The starting design was a helical minibinder of 75 residues, modelled against a flavodoxin-like domain-containing protein from Bacillota.

Target sequence: MQIYYFSRTGRSKKIAEQLAERYETTARKIDDHRDWLGKVNYMKAGAMAMSGKMVPADYEKPDPDQKIVVVFPLWASTMPPAVKTFVTEIGSGKITAVVTSLGSTLRKRDDFAKVIDLVGDQLEAPEI

Starting design: NKEEDKKDKKEIEKLIKEGVKTKNFEKAAKKAAKILKKKDPEFAKKTLKEIYEKAVKSGSKEALFIYALITIAVN

Computed backbone of the complex, before any changes:
């Protein structure tokens, strides 16, 4: 099992770390080298999420023959740009998506092997 | 309670309308997100769905942009 994450505020990172501990592996960052906390980048994140934009992302290359789990927050009911890049490059059909939100769900689910919605304020790692 | 839920929902709707009118998108989104973070998840789920649906029905790109910013701030 290979666990990847994208996180702006740490909520999805925390879930990925809990999964990594449970399944005796590591949580691997999907890194777009952007600071999404600043005003300008926050506004760009909103615009990119609305338009379905992708951004370059760095990540440890997954083994194609092992299960891939990706933990990410919803932005505008969809994937953050770096996650979209990862999913496009790896292939969504091999990916179990673990999606974190306060109250949203992923609108397009057909692309993933499995989708697990984690909705609420106090989230815990699901069983995979 | 229901009285506070109605008040909070009206305030969020007002913040979005003002944000669209003034083009103060970040301020509107962050204020709305702050209210939503204090509410239970069922209220947040219902309210976010309604914000999205209203934005789509109106054809307002500005309202949809505020929606996107709210989701980024709370998620």
């Amino acid at each position: 099992m290979q666990i990847y994450y994208f996180s702006r505020t740490g909520r999805s990172k925390k879930i990925a770390e809990q999964l990594a501990e449970r399944y005796e592996t590591t949580a691997r960052k999907i890194d777009d080298h952007r600071d999404w906390l600043g005003k300008v980048n926050y506004m760009k994140a909103g615009a990119m999420a609305m338009s379905g934009k992708m951004v370059p992302a760095d990540y440890e290359k997954p083994d194609p023959d092992q299960k891939i789990v990706v933990v990410f927050p919803l932005w505008a009911s969809t994937m953050p740009p770096a996650v979209k890049t990862f999913v496009t490059e790896i292939g969504s059909g091999k990916i179990t998506a673990v999606v974190t939100s306060l109250g949203s769900t992923l609108r397009k689910r057909d692309d993933f092997a499995k989708v697990i919605d984690l909705v609420g304020d106090q989230l815990e790692a699901p069983e995979i | 309670n229901k009285e506070e839920d109605k008040k909070d929902k009206k305030e969020i709707e007002k913040l979005i309308k003002e944000g669209v009118k003034t083009k103060n998108f970040e301020k509107a989104a962050k204020k709305a997100a702050k209210i939503l973070k204090k509410k239970d998840p069922e209220f947040a789920k219902k309210t976010l769905k309604e914000i999205y649906e209203k934005a789509v029905k109106s054809g307002s790109k500005e309202a949809l942009f505020i929606y996107a910013l709210i989701t980024i701030a709370v998620n």

The binder's fourth helix lay between a target helix carrying Y42, M43 and M50 and a target loop carrying W75, A76 and S77. Its second helix met target K39, Y42 and M43, while its third helix and C-terminal tail reached the loop around target L102. All structures and outcomes described here were computed, and none rests on a binding measurement.

The first mutant combined T71R, I72V and N75Y. Binder T71 had hydrogen-bonded to the backbone of target A76, I72 had nestled among target R8, Y42, A45 and W75, and N75 had bonded to the backbone of target L74 and L102. Under these changes, predicted affinity fell sharply. No reliable bound structure emerged. Bulkier side chains may have disrupted the hydrogen bonds while valine underfilled its site, but the effects could not be separated.

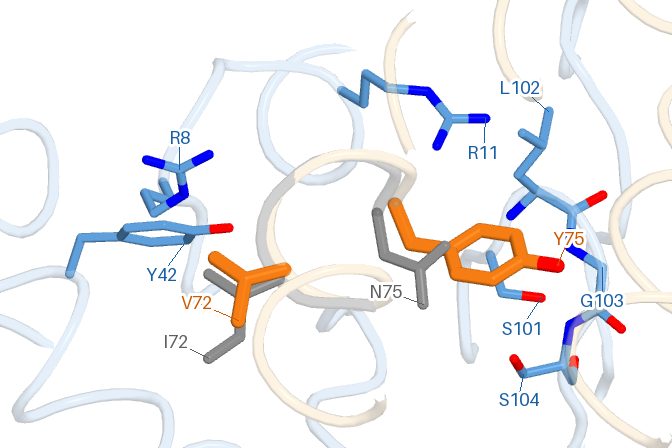
I72V and N75Y overlaid on the earlier pose near target R8, Y42 and L102, with old side chains gray, new ones orange and target residues blue. These views use one predicted model apiece and draw its polar contacts as dashes; the text counts only contacts that most of the models share.

Y67G removed a fourth-helix tyrosine that had rested on target A76 and hydrogen-bonded to target S77. Bearing this substitution, the binder was predicted to bind less strongly than the starting design. Glycine made no lasting contact, and binder L48, Y52 and A68 also lost contacts, suggesting that the ring helped seat both the third and fourth helices.

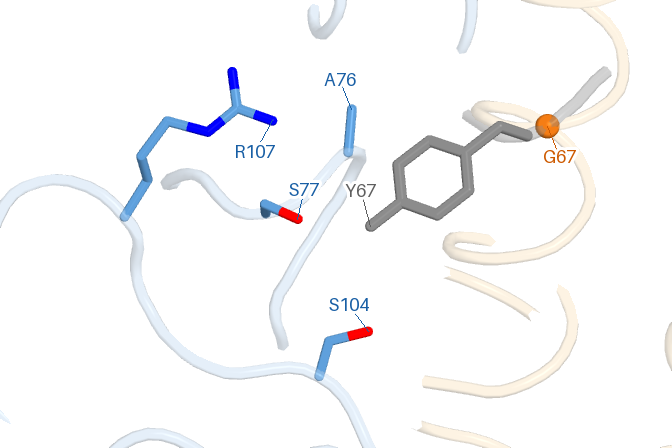
Y67G beside target A76, S77, S104 and R107.

Y67W replaced the same tyrosine with a larger aromatic residue. In this mutant, the binder's modelled hold on the target was stronger, and it became the best design so far. Tryptophan lay against target A76 and S77 without the former hydrogen bond. Together with the glycine result, this suggested that covering the loop mattered more than the hydroxyl group.

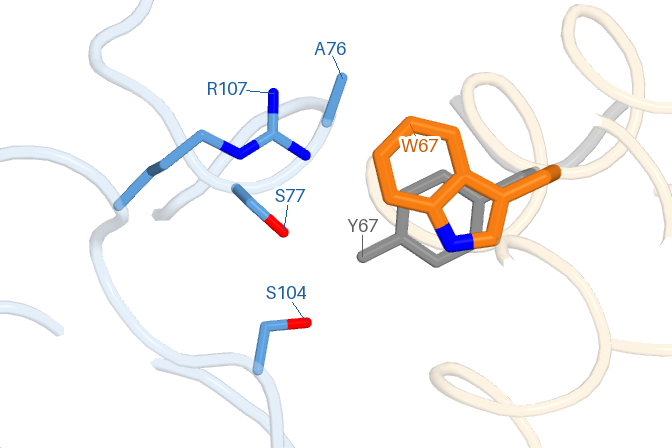
Y67W beside target A76, S77, S104 and R107.

A29V enlarged a second-helix alanine that had only grazed target Y42. Under A29V, computed affinity dropped far below that of the best design so far. Valine reached Y42, but binder E26 and K30 lost contact with that ring, and binder F25 left target M43. The branched side chain probably propped the helix away from the target.

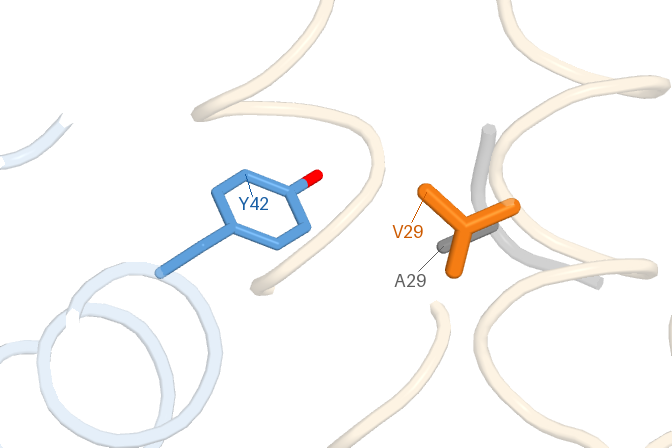
A29V beside target Y42.

P41S, K45T and W67S came together. In the binder's third helix, P41 had skimmed the target near L102 and G120 and K45 had touched target G103, while W67 had covered target A76 and S77. With these substitutions, the binder was expected to bind far less strongly. Its position became uncertain. Losing the ring at 67 was a plausible cause, given Y67G, though the other changes may have contributed.

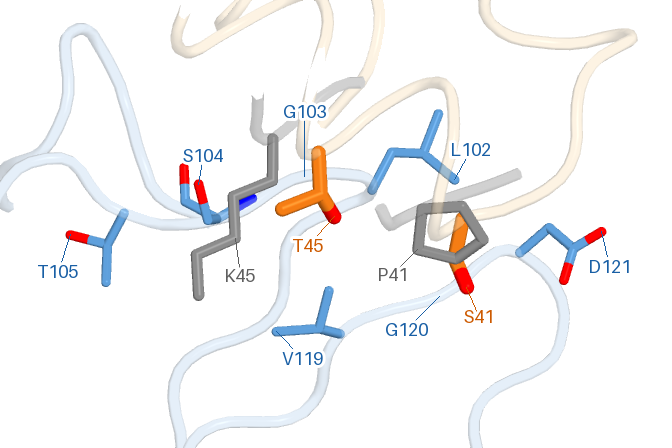
P41S and K45T near target L102 to T105 and V119 to D121.

L69H altered a fourth-helix leucine that had pressed against target Y42 and M43, with a backbone hydrogen bond to Y42. In the L69H mutant, the predicted hold was much weaker. No dependable pose was found. A flat, polar imidazole was probably a poor substitute for leucine against these largely hydrophobic side chains.

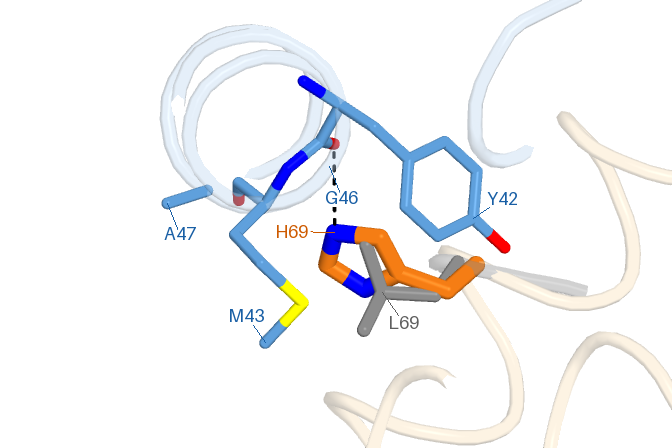
L69H near target Y42, M43, G46 and A47.

L69Q put a flexible amide side chain in place of the same leucine. Under L69Q, predicted affinity went down steeply, and the binder again could not be placed with confidence. That polar residues of different shapes fared alike pointed to a need for nonpolar packing here.

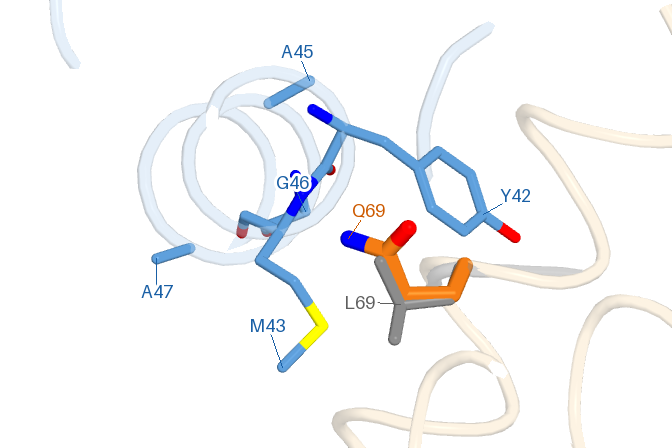
L69Q overlaid on the earlier pose near target Y42, M43 and A45 to A47.

The next mutant carried E26A, A44V and V56K. Binder E26 had formed a salt bridge with target K39 and touched Y42, A44 had met target L102, and V56 had no regular target partner. Bearing these changes, the binder was computed to bind more strongly, and all three were kept. A26 touched target K39, Y42 and M43, and V44 spanned target L102 and G103. K56 stayed off the interface, and binder W67 lost target S77. Added nonpolar packing may have outweighed the lost salt bridge, although no change was tested alone.

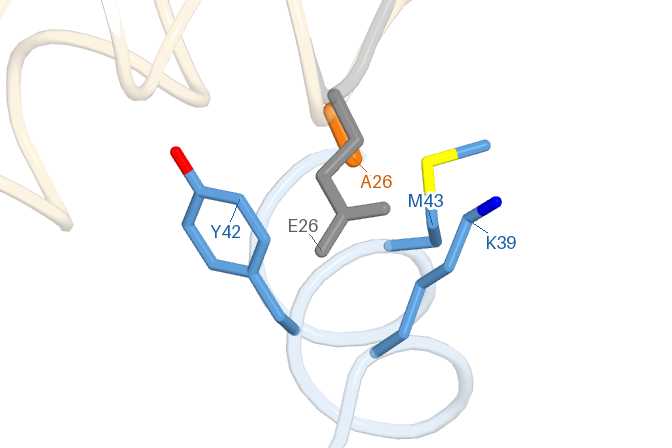
E26A beside target K39, Y42 and M43.

N75H exchanged the binder's terminal asparagine, which had hydrogen-bonded to the backbone of target L74 and L102. In this mutant, the modelled hold was weaker. Histidine kept the bond to L74 but merely touched L102, and binder V74 lost its backbone bond to target R11. The compact amide seemed better shaped for bridging these loops.

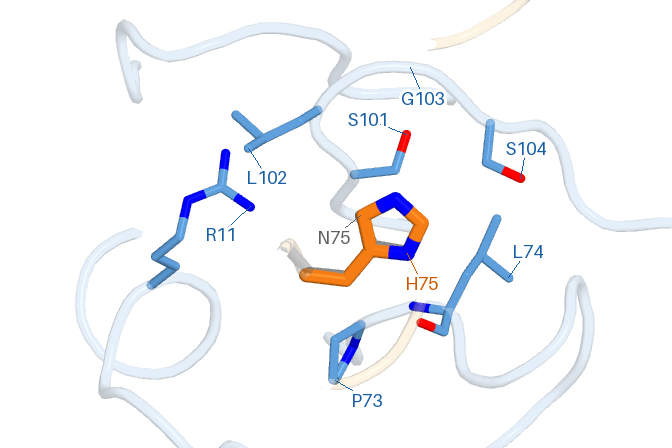
N75H among target R11, L74, S101 and L102.

K30F, I70A, A73L and N75I were then combined. Binder K30 and A73 had leaned on target Y42, I70 had brushed it, and N75 had bridged the target loops. Under this combination, expected affinity fell greatly, leaving no trustworthy pose. Isoleucine lacked asparagine's hydrogen-bonding side chain, and larger residues may have crowded Y42, but neither explanation was isolated.

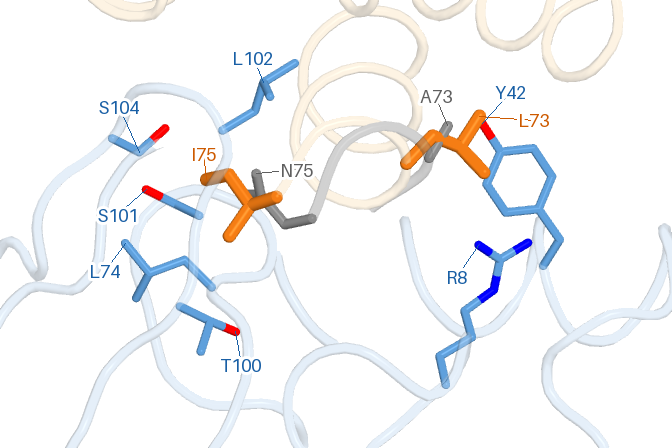
N75I and A73L overlaid on the earlier pose near target R8, Y42, L74 and L102.

Another mutant joined K30R, K37E and A68I. Binder K30 had contacted target Y42, K37 had lain just within reach of target L102, and A68 had sat against target M50. So substituted, the binder was predicted to bind much less strongly. Yet R30 and E37 kept the same partners, I68 added target G46 and A76, and binder I72 gained a backbone bond to target R8. The contacts did not explain the decline.

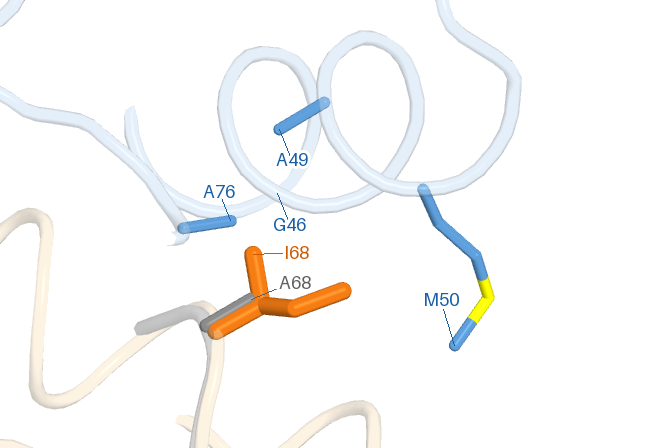
A68I among target G46, A49, M50 and A76.

V74G stripped the side chain from a tail residue that had touched target L102 and made a backbone hydrogen bond to target R11. In the V74G mutant, the predicted hold was stronger, making it the best design so far. The R11 bond survived. Binder W67 regained target S77, I72 bonded to target R8 and N75 reached target P73, although contacts with target M43, G103 and S101 were lost. Glycine's backbone freedom may have let the tail settle more comfortably.

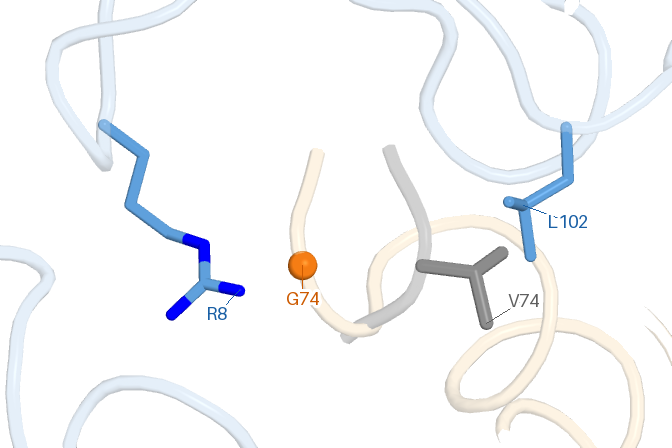
V74G near target R8 and L102.

E13L changed a first-helix glutamate that had made no persistent target contact. Under E13L, computed affinity held about steady, and the change was set aside. Leucine likewise stayed clear of the target, which probably explained the indifference.

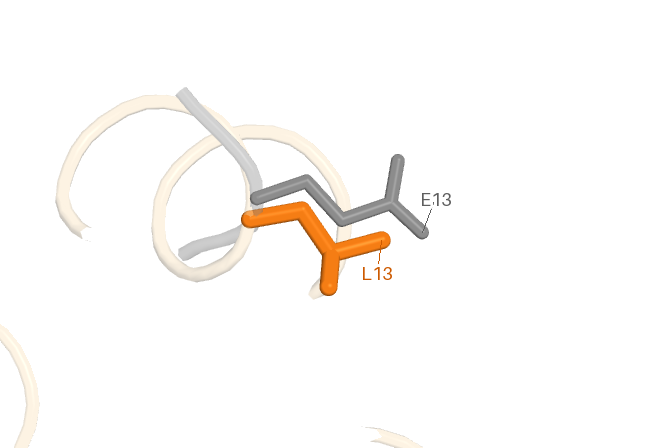
E13L, with no target residue near enough to be shown.

N24D placed a negative charge on a binder loop residue that had no stable partner on the target. Bearing N24D, the binder was predicted to bind with essentially unchanged strength, and the change was not kept. Aspartate did form a salt bridge with target K39, but the pairing may only have repaid the cost of displacing water from the charges.

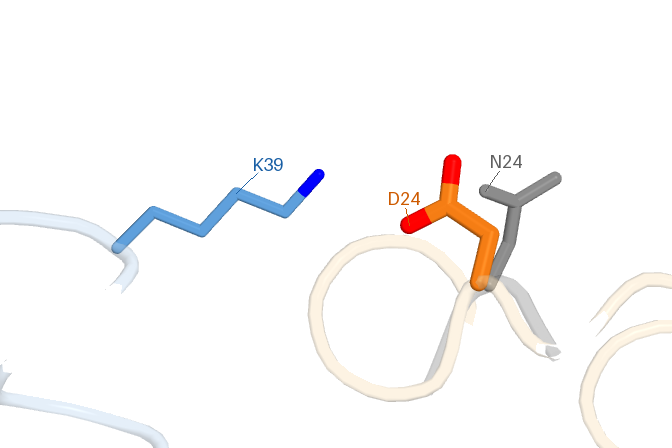
N24D beside target K39.

F65S removed a fourth-helix ring that had stretched across target M43, G46, A47 and M50. In this mutant, the modelled hold was about the same, so phenylalanine stayed. Serine scarcely reached M50, while binder F25 picked up target M43 and binder K45 met target T105. Either these contacts compensated, or the ring had contributed less than its footprint suggested.

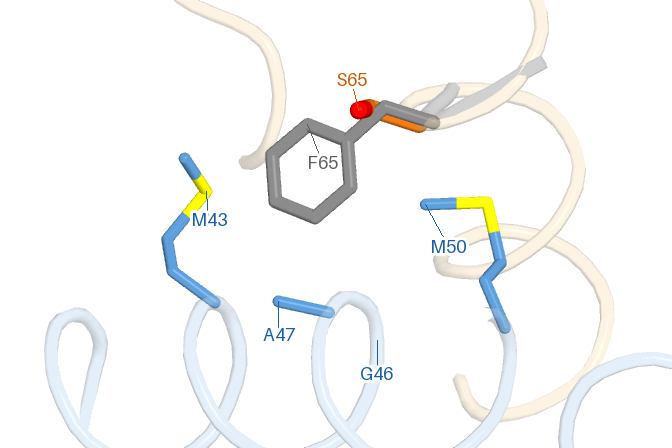
F65S facing target M43, G46, A47 and M50.

E13L, I16V, E62P and F65H were made together. Of the old residues, only F65 had consistently touched the target, along the helix from M43 to M50. Under these changes, predicted affinity went up, and all four were carried forward. Histidine preserved the ring's packing and added hydrogen bonds to the backbone of target M43 and A47. Binder F25 replaced A26 against M43, and binder A68 met target G46. A ring able to hydrogen-bond offered a plausible explanation, but L13, V16 and P62, though still off the interface, could have acted through the fold.

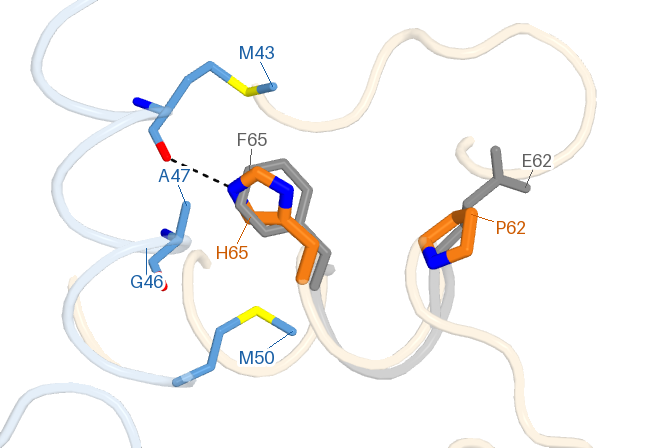
F65H and E62P with target M43, G46, A47 and M50.

A73F enlarged a tail alanine that had lightly touched target R8, Y42 and L102. Bearing A73F, the binder was expected to bind far less strongly than the best design so far. Phenylalanine lay against Y42 and binder N75 gained contacts, but binder A26, K30 and L48 parted from target K39, Y42 and S104, respectively. As with A29V, extra bulk beside Y42 appeared to displace other parts of the binder.

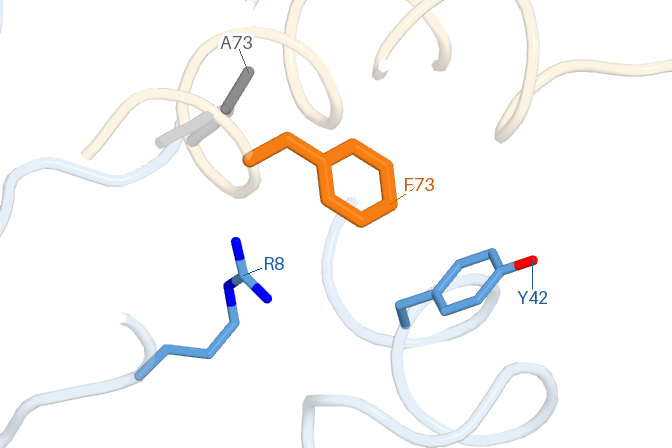
A73F beside target R8 and Y42.

The best design overall thus carried E13L, I16V, E26A, A44V, V56K, E62P, F65H, Y67W and V74G. Its predicted binding was far stronger than that of the starting design, and its interface was modelled with confidence.

Final design: NKEEDKKDKKEILKLVKEGVKTKNFAKAAKKAAKILKKKDPEFVKKTLKEIYEKAKKSGSKPALHIWALITIAGN

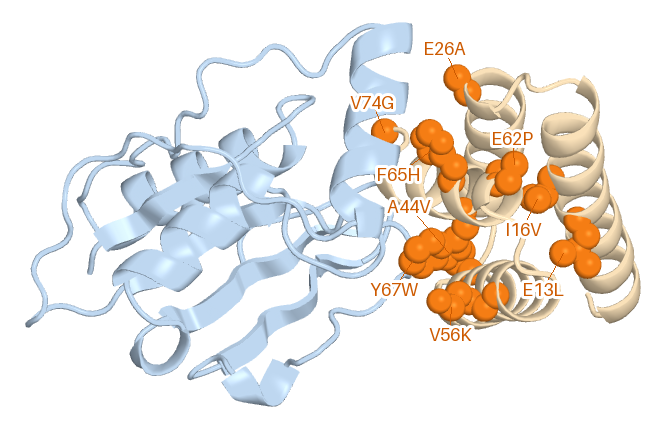
The final complex, with the target pale blue, the binder pale orange and side chains that differ from the start as orange spheres.

For this target, the predictions favored an interface built on the binder's fourth helix and tail. They preferred a large aromatic residue at 67 over target A76 and S77, and nonpolar leucine at 69 against target Y42 and M43. Position 65 was more tolerant, with histidine supplying both packing and hydrogen bonds in the best design. T71 and I72 remained against target A76 and the site around Y42 and W75, though neither was tested alone. The tail did best with glycine at 74 and asparagine at 75, bonding to target loop backbone. On the flanks, small nonpolar residues at 26 and 44 belonged to a favorable combination.

The predictions disfavored polar residues at binder position 69, loss of the ring at 67, and added bulk at 29 or 73 beside target Y42. A salt bridge to target K39 appeared dispensable, and a new contact was no assurance of stronger predicted binding, especially when it came at the expense of existing ones.